Engineer: Which surface of the target does the binder cover?

Analyst: A patch of strands and loops on an archaeal DUF371 domain-containing protein. Every structure and binding outcome here is predicted from a model, not measured.

Engineer: The target sequence is MEITIVGTGHKNINATHKTTLEITKEPYLTPTGDCIVGINIDKSMVDFSEEIREKIRSSDKIIVEIIVGDLKETIVGKGHKDLILNHPTDIVIRKSNFICPRTLIINADKSANDLNREIVERLKKGENLIFKIIIL

The starting minibinder, 63 residues long, is MLENMSEQELEELFIDLVDELKDYYARKNGGRTSYAAFKAYFRRFARENGFPEELIDLVDFEQ

Co-folded model of the target and the binder:
Amino acid sequence: MEITIVGTGHKNINATHKTTLEITKEPYLTPTGDCIVGINIDKSMVDFSEEIREKIRSSDKIIVEIIVGDLKETIVGKGHKDLILNHPTDIVIRKSNFICPRTLIINADKSANDLNREIVERLKKGENLIFKIIIL
Amino acid sequence: MLENMSEQELEELFIDLVDELKDYYARKNGGRTSYAAFKAYFRRFARENGFPEELIDLVDFEQ
């Protein structure tokens, strides 16, 4: 099962947060933001079907692919039975196991700080990103 | 979730959340924030999410 989300880069993307990676429907990013790697996304977790939410919650392995042009970053984490998965604007990947309404997956192997810097540079130039969620 | 973390893991998560939520709070307030307003917001957030009072009381937001 696969969900595809499309967003845009922004000149203020730093991608330096050590434990999270975030995308959002909101159109803003301040220069000090360090979690967000994509803005203006076309859908968020509120748009998931309940079937998708249950598959995420029950999955021990979830793959997120971040694609910018011909470059791809692969992030692996897991679901959890307590994930809420209905946030209207924000989607957060966490290395930790902290769950809040913004959390998509936990125990991820990569955060914003781990992204290939070439991907980050393209995002800072305003290139689009594709955020794929692959539920195994 | 929090109950499965060591003390050091909790402290690291707490610091990371302060950093994460500074930007979140600023975005929700039109790109502006005051130190005092963010401090009050974050302390409430931390209590609601079950962080120990000892850790909450030690946060001086020196970052």

Each step is compared with the reference, the best design so far. What comes of arginine in place of Glu20, phenylalanine in place of Tyr24 and threonine in place of Asn49?

Analyst: The modelled interaction gets much weaker, so the start remains the reference. There, on binder helix 1, Glu20 forms salt bridges with target Arg94 and Arg102, and Tyr24 rests against that same Arg102. Asn49, on helix 2, touches target Phe98. The variant has no reliable placement. Charge repulsion at position 20 is a plausible cause, though it is not isolated.

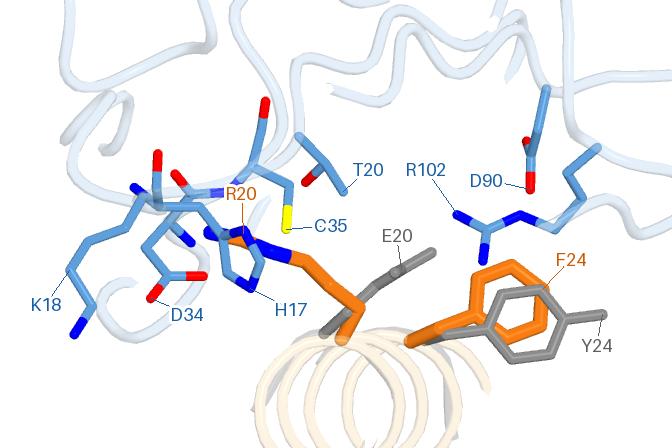
Arginine in place of Glu20 and phenylalanine in place of Tyr24, overlaid on the earlier pose, with old side chains gray, new ones orange and target residues, including Asp90 and Arg102, blue. In every panel, a dashed line is a polar contact in that particular model; some don't hold up in repeat predictions, and the text doesn't count them.

Engineer: What about proline in place of Tyr35, in helix 2?

Analyst: The modelled interaction gets stronger, and this becomes the reference. Neither residue has a steady contact with the target, so the contacts do not explain the gain.

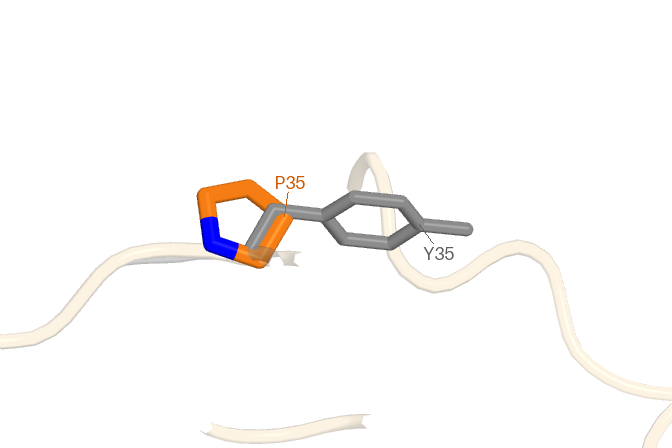
Proline in place of Tyr35, with no target residue near enough to draw.

Engineer: And phenylalanine in place of Met1, tyrosine in place of Arg27 and arginine in place of Phe51?

Analyst: Together they make the modelled interaction far weaker and are dropped. In the reference, binder loop residues Met1 and Phe51 both touch target Phe98, while Arg27, on helix 1, pairs with target Glu22, Glu26 and Asp90. The variant cannot be positioned with confidence. Losing the charge facing that acidic cluster could hurt, as could adding one beside an aromatic ring.

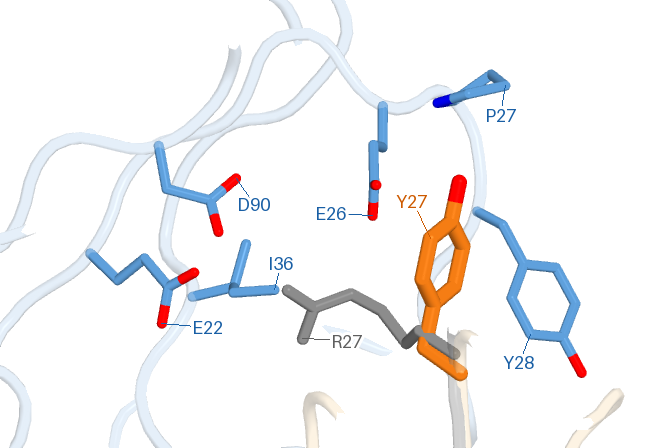
Tyrosine in place of Arg27, overlaid on the earlier pose near target Glu22, Glu26, Tyr28 and Asp90.

Engineer: How does phenylalanine in place of Leu17 fare?

Analyst: The modelled interaction is much weaker, so leucine stays. It reaches from helix 1 to target Phe98, whereas the variant finds no dependable binding position. Both side chains are hydrophobic, which suggests that size and shape matter here.

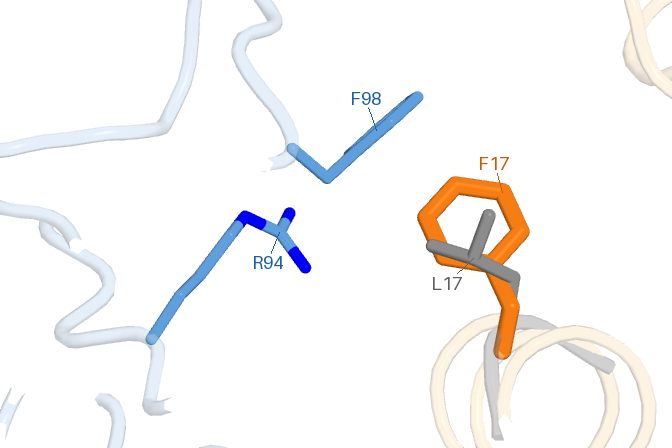
Phenylalanine in place of Leu17, beside target Arg94 and Phe98.

Engineer: What follows from arginine in place of Lys22, aspartate in place of Ala26 and tyrosine in place of Asn49?

Analyst: A stronger modelled interaction, and all three carry forward. Binder positions 22 and 26, on helix 1, have no steady target contact before or after. Tyr49 keeps the contact with target Phe98 and adds Cys100. Its ring may cover that loop better, but this step cannot assign the credit.

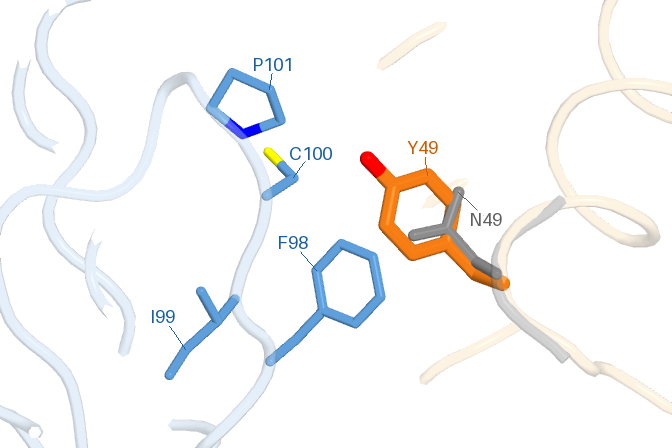
Tyrosine in place of Asn49, with target Phe98, Ile99, Cys100 and Pro101.

Engineer: What does lysine in place of Gly30 do?

Analyst: The modelled interaction is about the same, and the reference stands. The glycine, in a binder loop, makes no lasting target contact, and lysine only grazes target Tyr28.

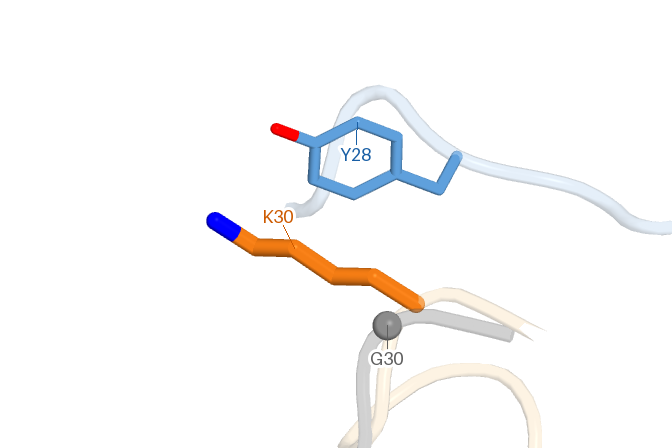
Lysine in place of Gly30, near target Tyr28.

Engineer: And tyrosine in place of Glu54, in helix 3?

Analyst: It leaves the modelled interaction essentially unchanged and is not kept. Neither side chain engages the target consistently.

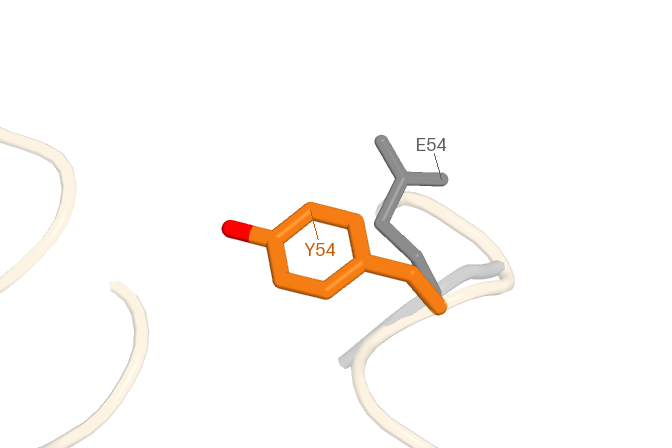
Tyrosine in place of Glu54, with no target residue within drawing range.

Engineer: How about methionine in place of Tyr49?

Analyst: The modelled interaction weakens sharply, so tyrosine stays. Methionine still meets target Phe98 but loses Cys100, and a new contact between binder Leu2 and target Phe98 does not compensate. The broad tyrosine ring seems to suit this loop better than a flexible chain.

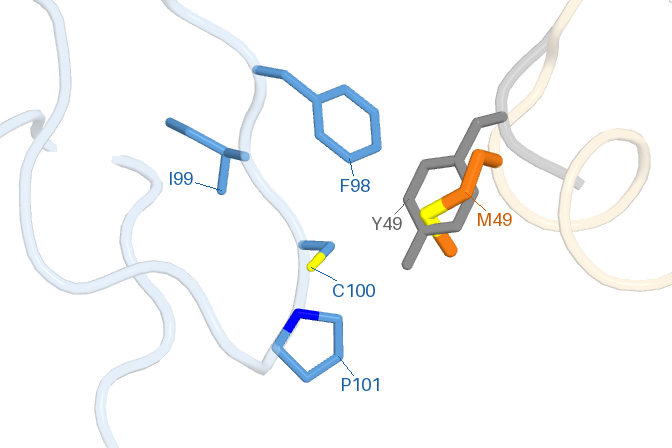
Methionine in place of Tyr49, beside the target loop from Phe98 to Pro101.

Engineer: What happens with asparagine in place of Leu13, glutamate in place of Asp19 and alanine in place of Glu20, all on helix 1?

Analyst: The modelled interaction gets far weaker, and none is retained. In the reference, Leu13 touches target Phe98, Asp19 lies against target His17 near Asp34, and Glu20 pairs with target Arg94 and Arg102. No trustworthy arrangement emerges for the variant. It gives up both a hydrophobic side chain and a salt-bridging charge, and either loss could matter.

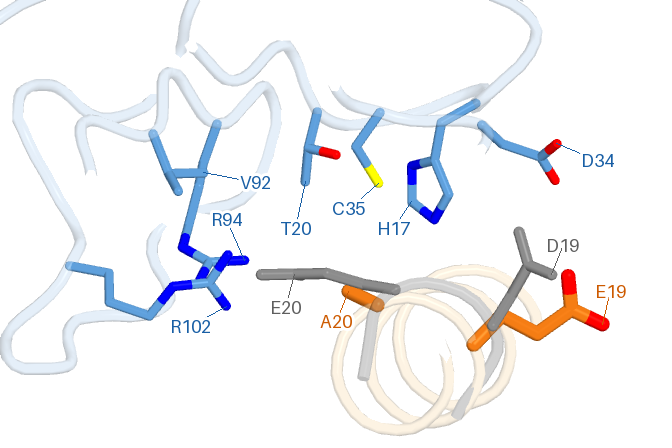
Alanine in place of Glu20 and glutamate in place of Asp19, overlaid on the earlier pose near target His17, Asp34, Arg94 and Arg102.

Engineer: And threonine in place of Ser34?

Analyst: The modelled interaction holds roughly level, so the reference keeps serine. This binder loop position has no persistent target contact with either residue.

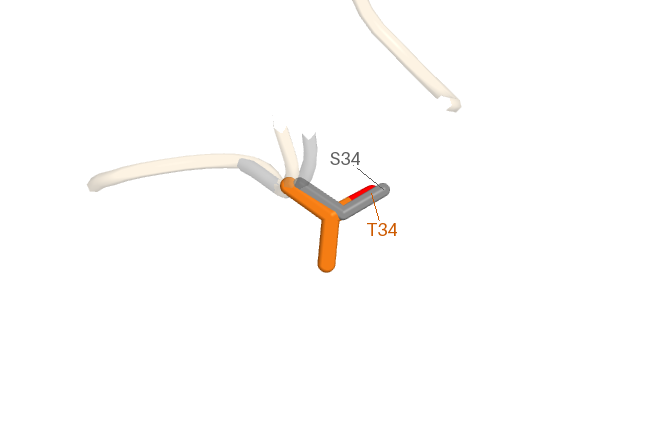
Threonine in place of Ser34, with no target residue close enough to show.

Engineer: What about glycine in place of Asp23, in helix 1?

Analyst: The modelled interaction strengthens, giving a new reference. Aspartate hydrogen-bonds to target Thr30 and touches Gly33, while glycine only brushes that loop. Elsewhere, binder Asp26 now meets target Thr30, and binder Glu20 trades its contact with target Cys35 for packing and a backbone hydrogen bond with His17. Removing the side chain may let the helix settle better, outweighing the lost hydrogen bond.

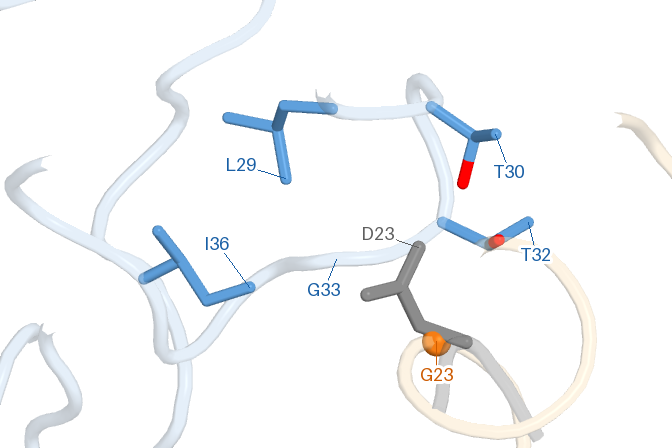
Glycine in place of Asp23, facing target Thr30, Thr32 and Gly33.

Engineer: How do arginine in place of Asp19, lysine in place of Gly30 and alanine in place of Arg47 fare?

Analyst: They give a stronger modelled interaction, and all join the reference. Binder Asp19 sits near the like charge of target Asp34, whereas Arg19 forms a salt bridge with it. Lys30 now lies against target Tyr28 and makes a backbone hydrogen bond to it. Position 47, on helix 2, has no steady contact either way, and binder Glu20 loses its backbone bond to target His17. The charge reversal is an appealing explanation, since Lys30 alone changes little in an earlier reference, but no variant isolates it.

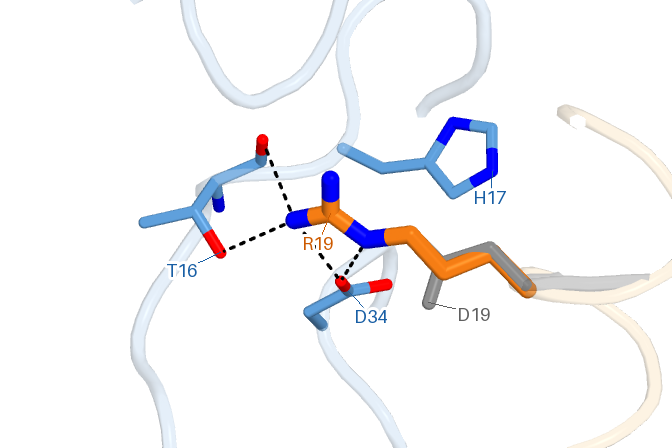
Arginine in place of Asp19, with target Thr16, His17 and Asp34.

Engineer: What comes of glutamine in place of Asn4, leucine in place of Met5 and arginine in place of Phe38?

Analyst: A much weaker modelled interaction, so they are discarded. Binder loop positions 4 and 5 and helix 2 position 38 lack steady target contacts before and after. Yet binder Arg22, Asp26 and Arg27 lose their packing against target Thr32, Thr30 and Ile36, respectively, suggesting an indirect effect.

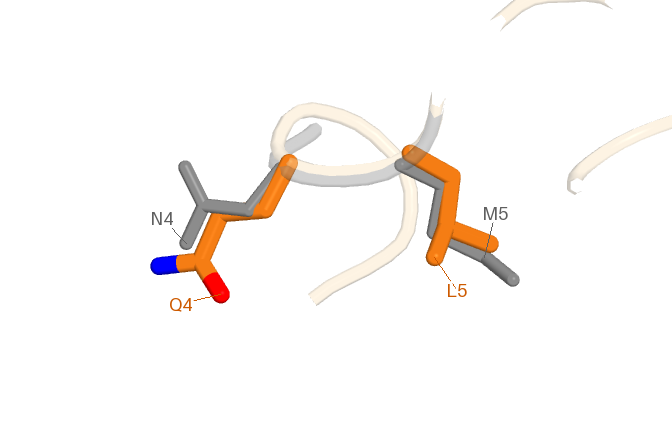
Glutamine in place of Asn4 and leucine in place of Met5, with no target residue near enough to appear.

Engineer: And arginine in place of Phe38 on its own?

Analyst: Again the modelled interaction is much weaker, so this mutation suffices for a large loss, and phenylalanine stays. Neither residue holds a target contact, but binder Asp26 loses target Thr30, and binder Arg32 loses target Thr32. Phe38 may support the binder's own fold, keeping those side chains in position.

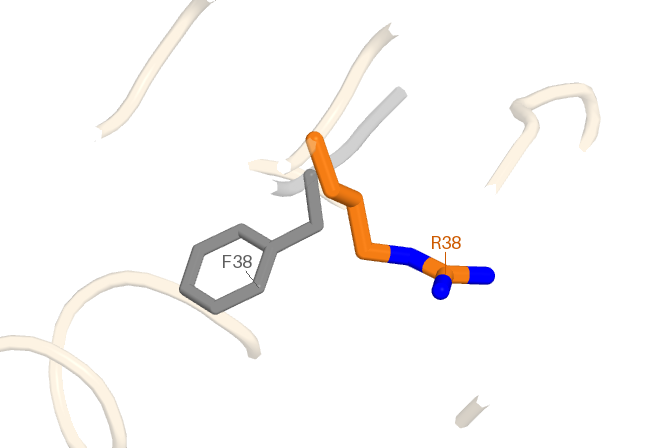
Arginine in place of Phe38, with no target residue in drawing range.

Engineer: What about glutamate in place of Leu13, tryptophan in place of Tyr49 and tyrosine in place of Phe51?

Analyst: The modelled interaction weakens greatly, and the reference stands. Trp49 extends its contacts from target Phe98 and Cys100 to Ile99 and Pro101. However, Glu13 loses leucine's contact with target Phe98, and Tyr51 scarcely reaches that ring. More polar surroundings for Phe98 may cost more than the wider coverage offers, though tryptophan's own effect is unknown.

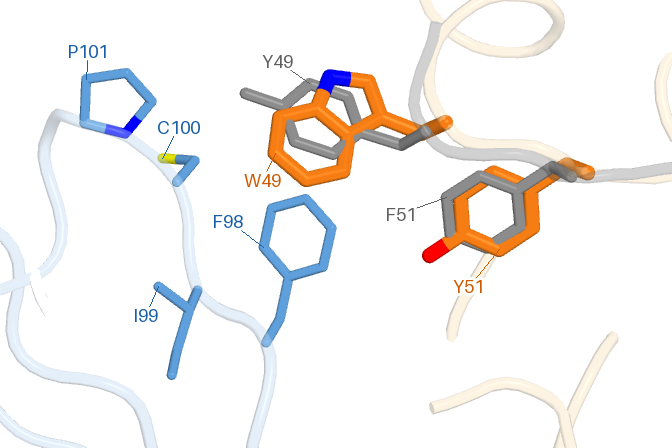
Tryptophan in place of Tyr49 and tyrosine in place of Phe51, beside target Phe98, Ile99, Cys100 and Pro101.

Engineer: And asparagine in place of Arg22, lysine in place of Gly23 and aspartate in place of Lys30?

Analyst: The modelled interaction becomes far weaker, and none is adopted. In the reference, Arg22 touches target Thr32, Gly23 skims target Thr30, Thr32 and Gly33, and Lys30 engages target Tyr28. The variant's placement is uncertain. Lysine at position 23 could crowd the target loop, but the other mutations may contribute.

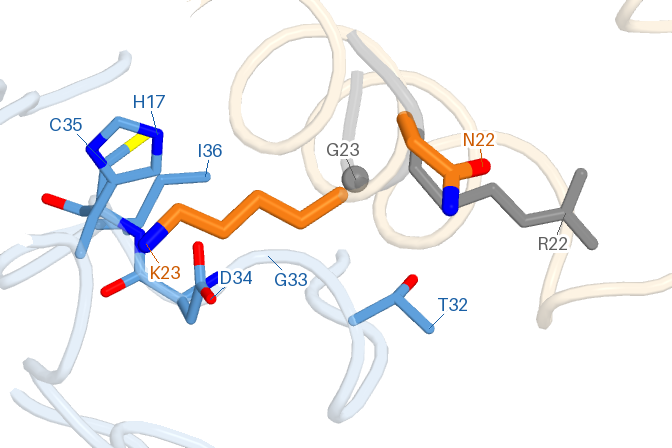
Lysine in place of Gly23 and asparagine in place of Arg22, overlaid on the earlier pose near target Thr32, Gly33 and Asp34.

Engineer: Which design comes out best overall?

Analyst: The reference from step twelve, whose sequence is MLENMSEQELEELFIDLVRELRGYYDRKNKGRTSPAAFKAYFRRFAAEYGFPEELIDLVDFEQ

It differs from the start by Arg19, Arg22, Gly23, Asp26, Lys30, Pro35, Ala47 and Tyr49. Its modelled interaction is far stronger, and its interface is confidently predicted.

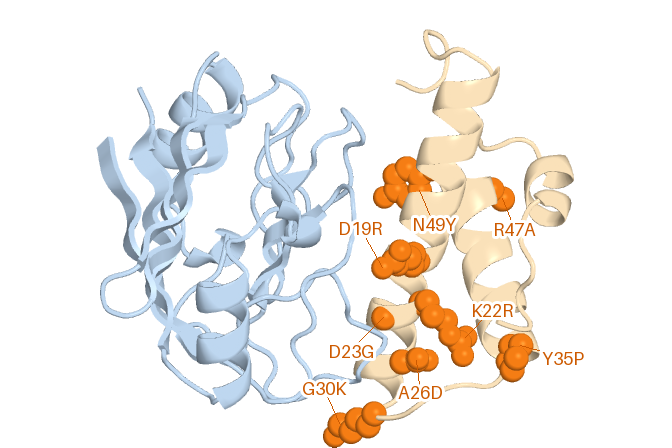
The whole final complex, with the target pale blue, the binder pale orange and side chains that differ from the start as orange spheres.

Engineer: So what does this target want from a binder?

Analyst: The predictions favor a hydrophobic cradle for target Phe98, made of binder Met1, Leu13, Leu17, Phe45, Tyr49 and Phe51. Single mutations support leucine over phenylalanine at 17 and tyrosine over methionine at 49.

They also favor complementary charges along helix 1, although that evidence comes from contacts and combined mutations. Binder Glu20 faces target Arg94 and Arg102, binder Arg19 faces target Asp34, and binder Arg27 faces target Glu22, Glu26 and Asp90. Binder Asp16 adds hydrogen bonds to target His17 and Thr19. Glycine suits position 23, with nearby Asp26 hydrogen-bonding to target Thr32 and Lys30 resting on target Tyr28.

The predictions argue against removing those salt bridges, placing charges around target Phe98 and, less certainly, adding bulk at binder position 23. They also favor keeping binder Phe38, which matters even without a steady contact with the target.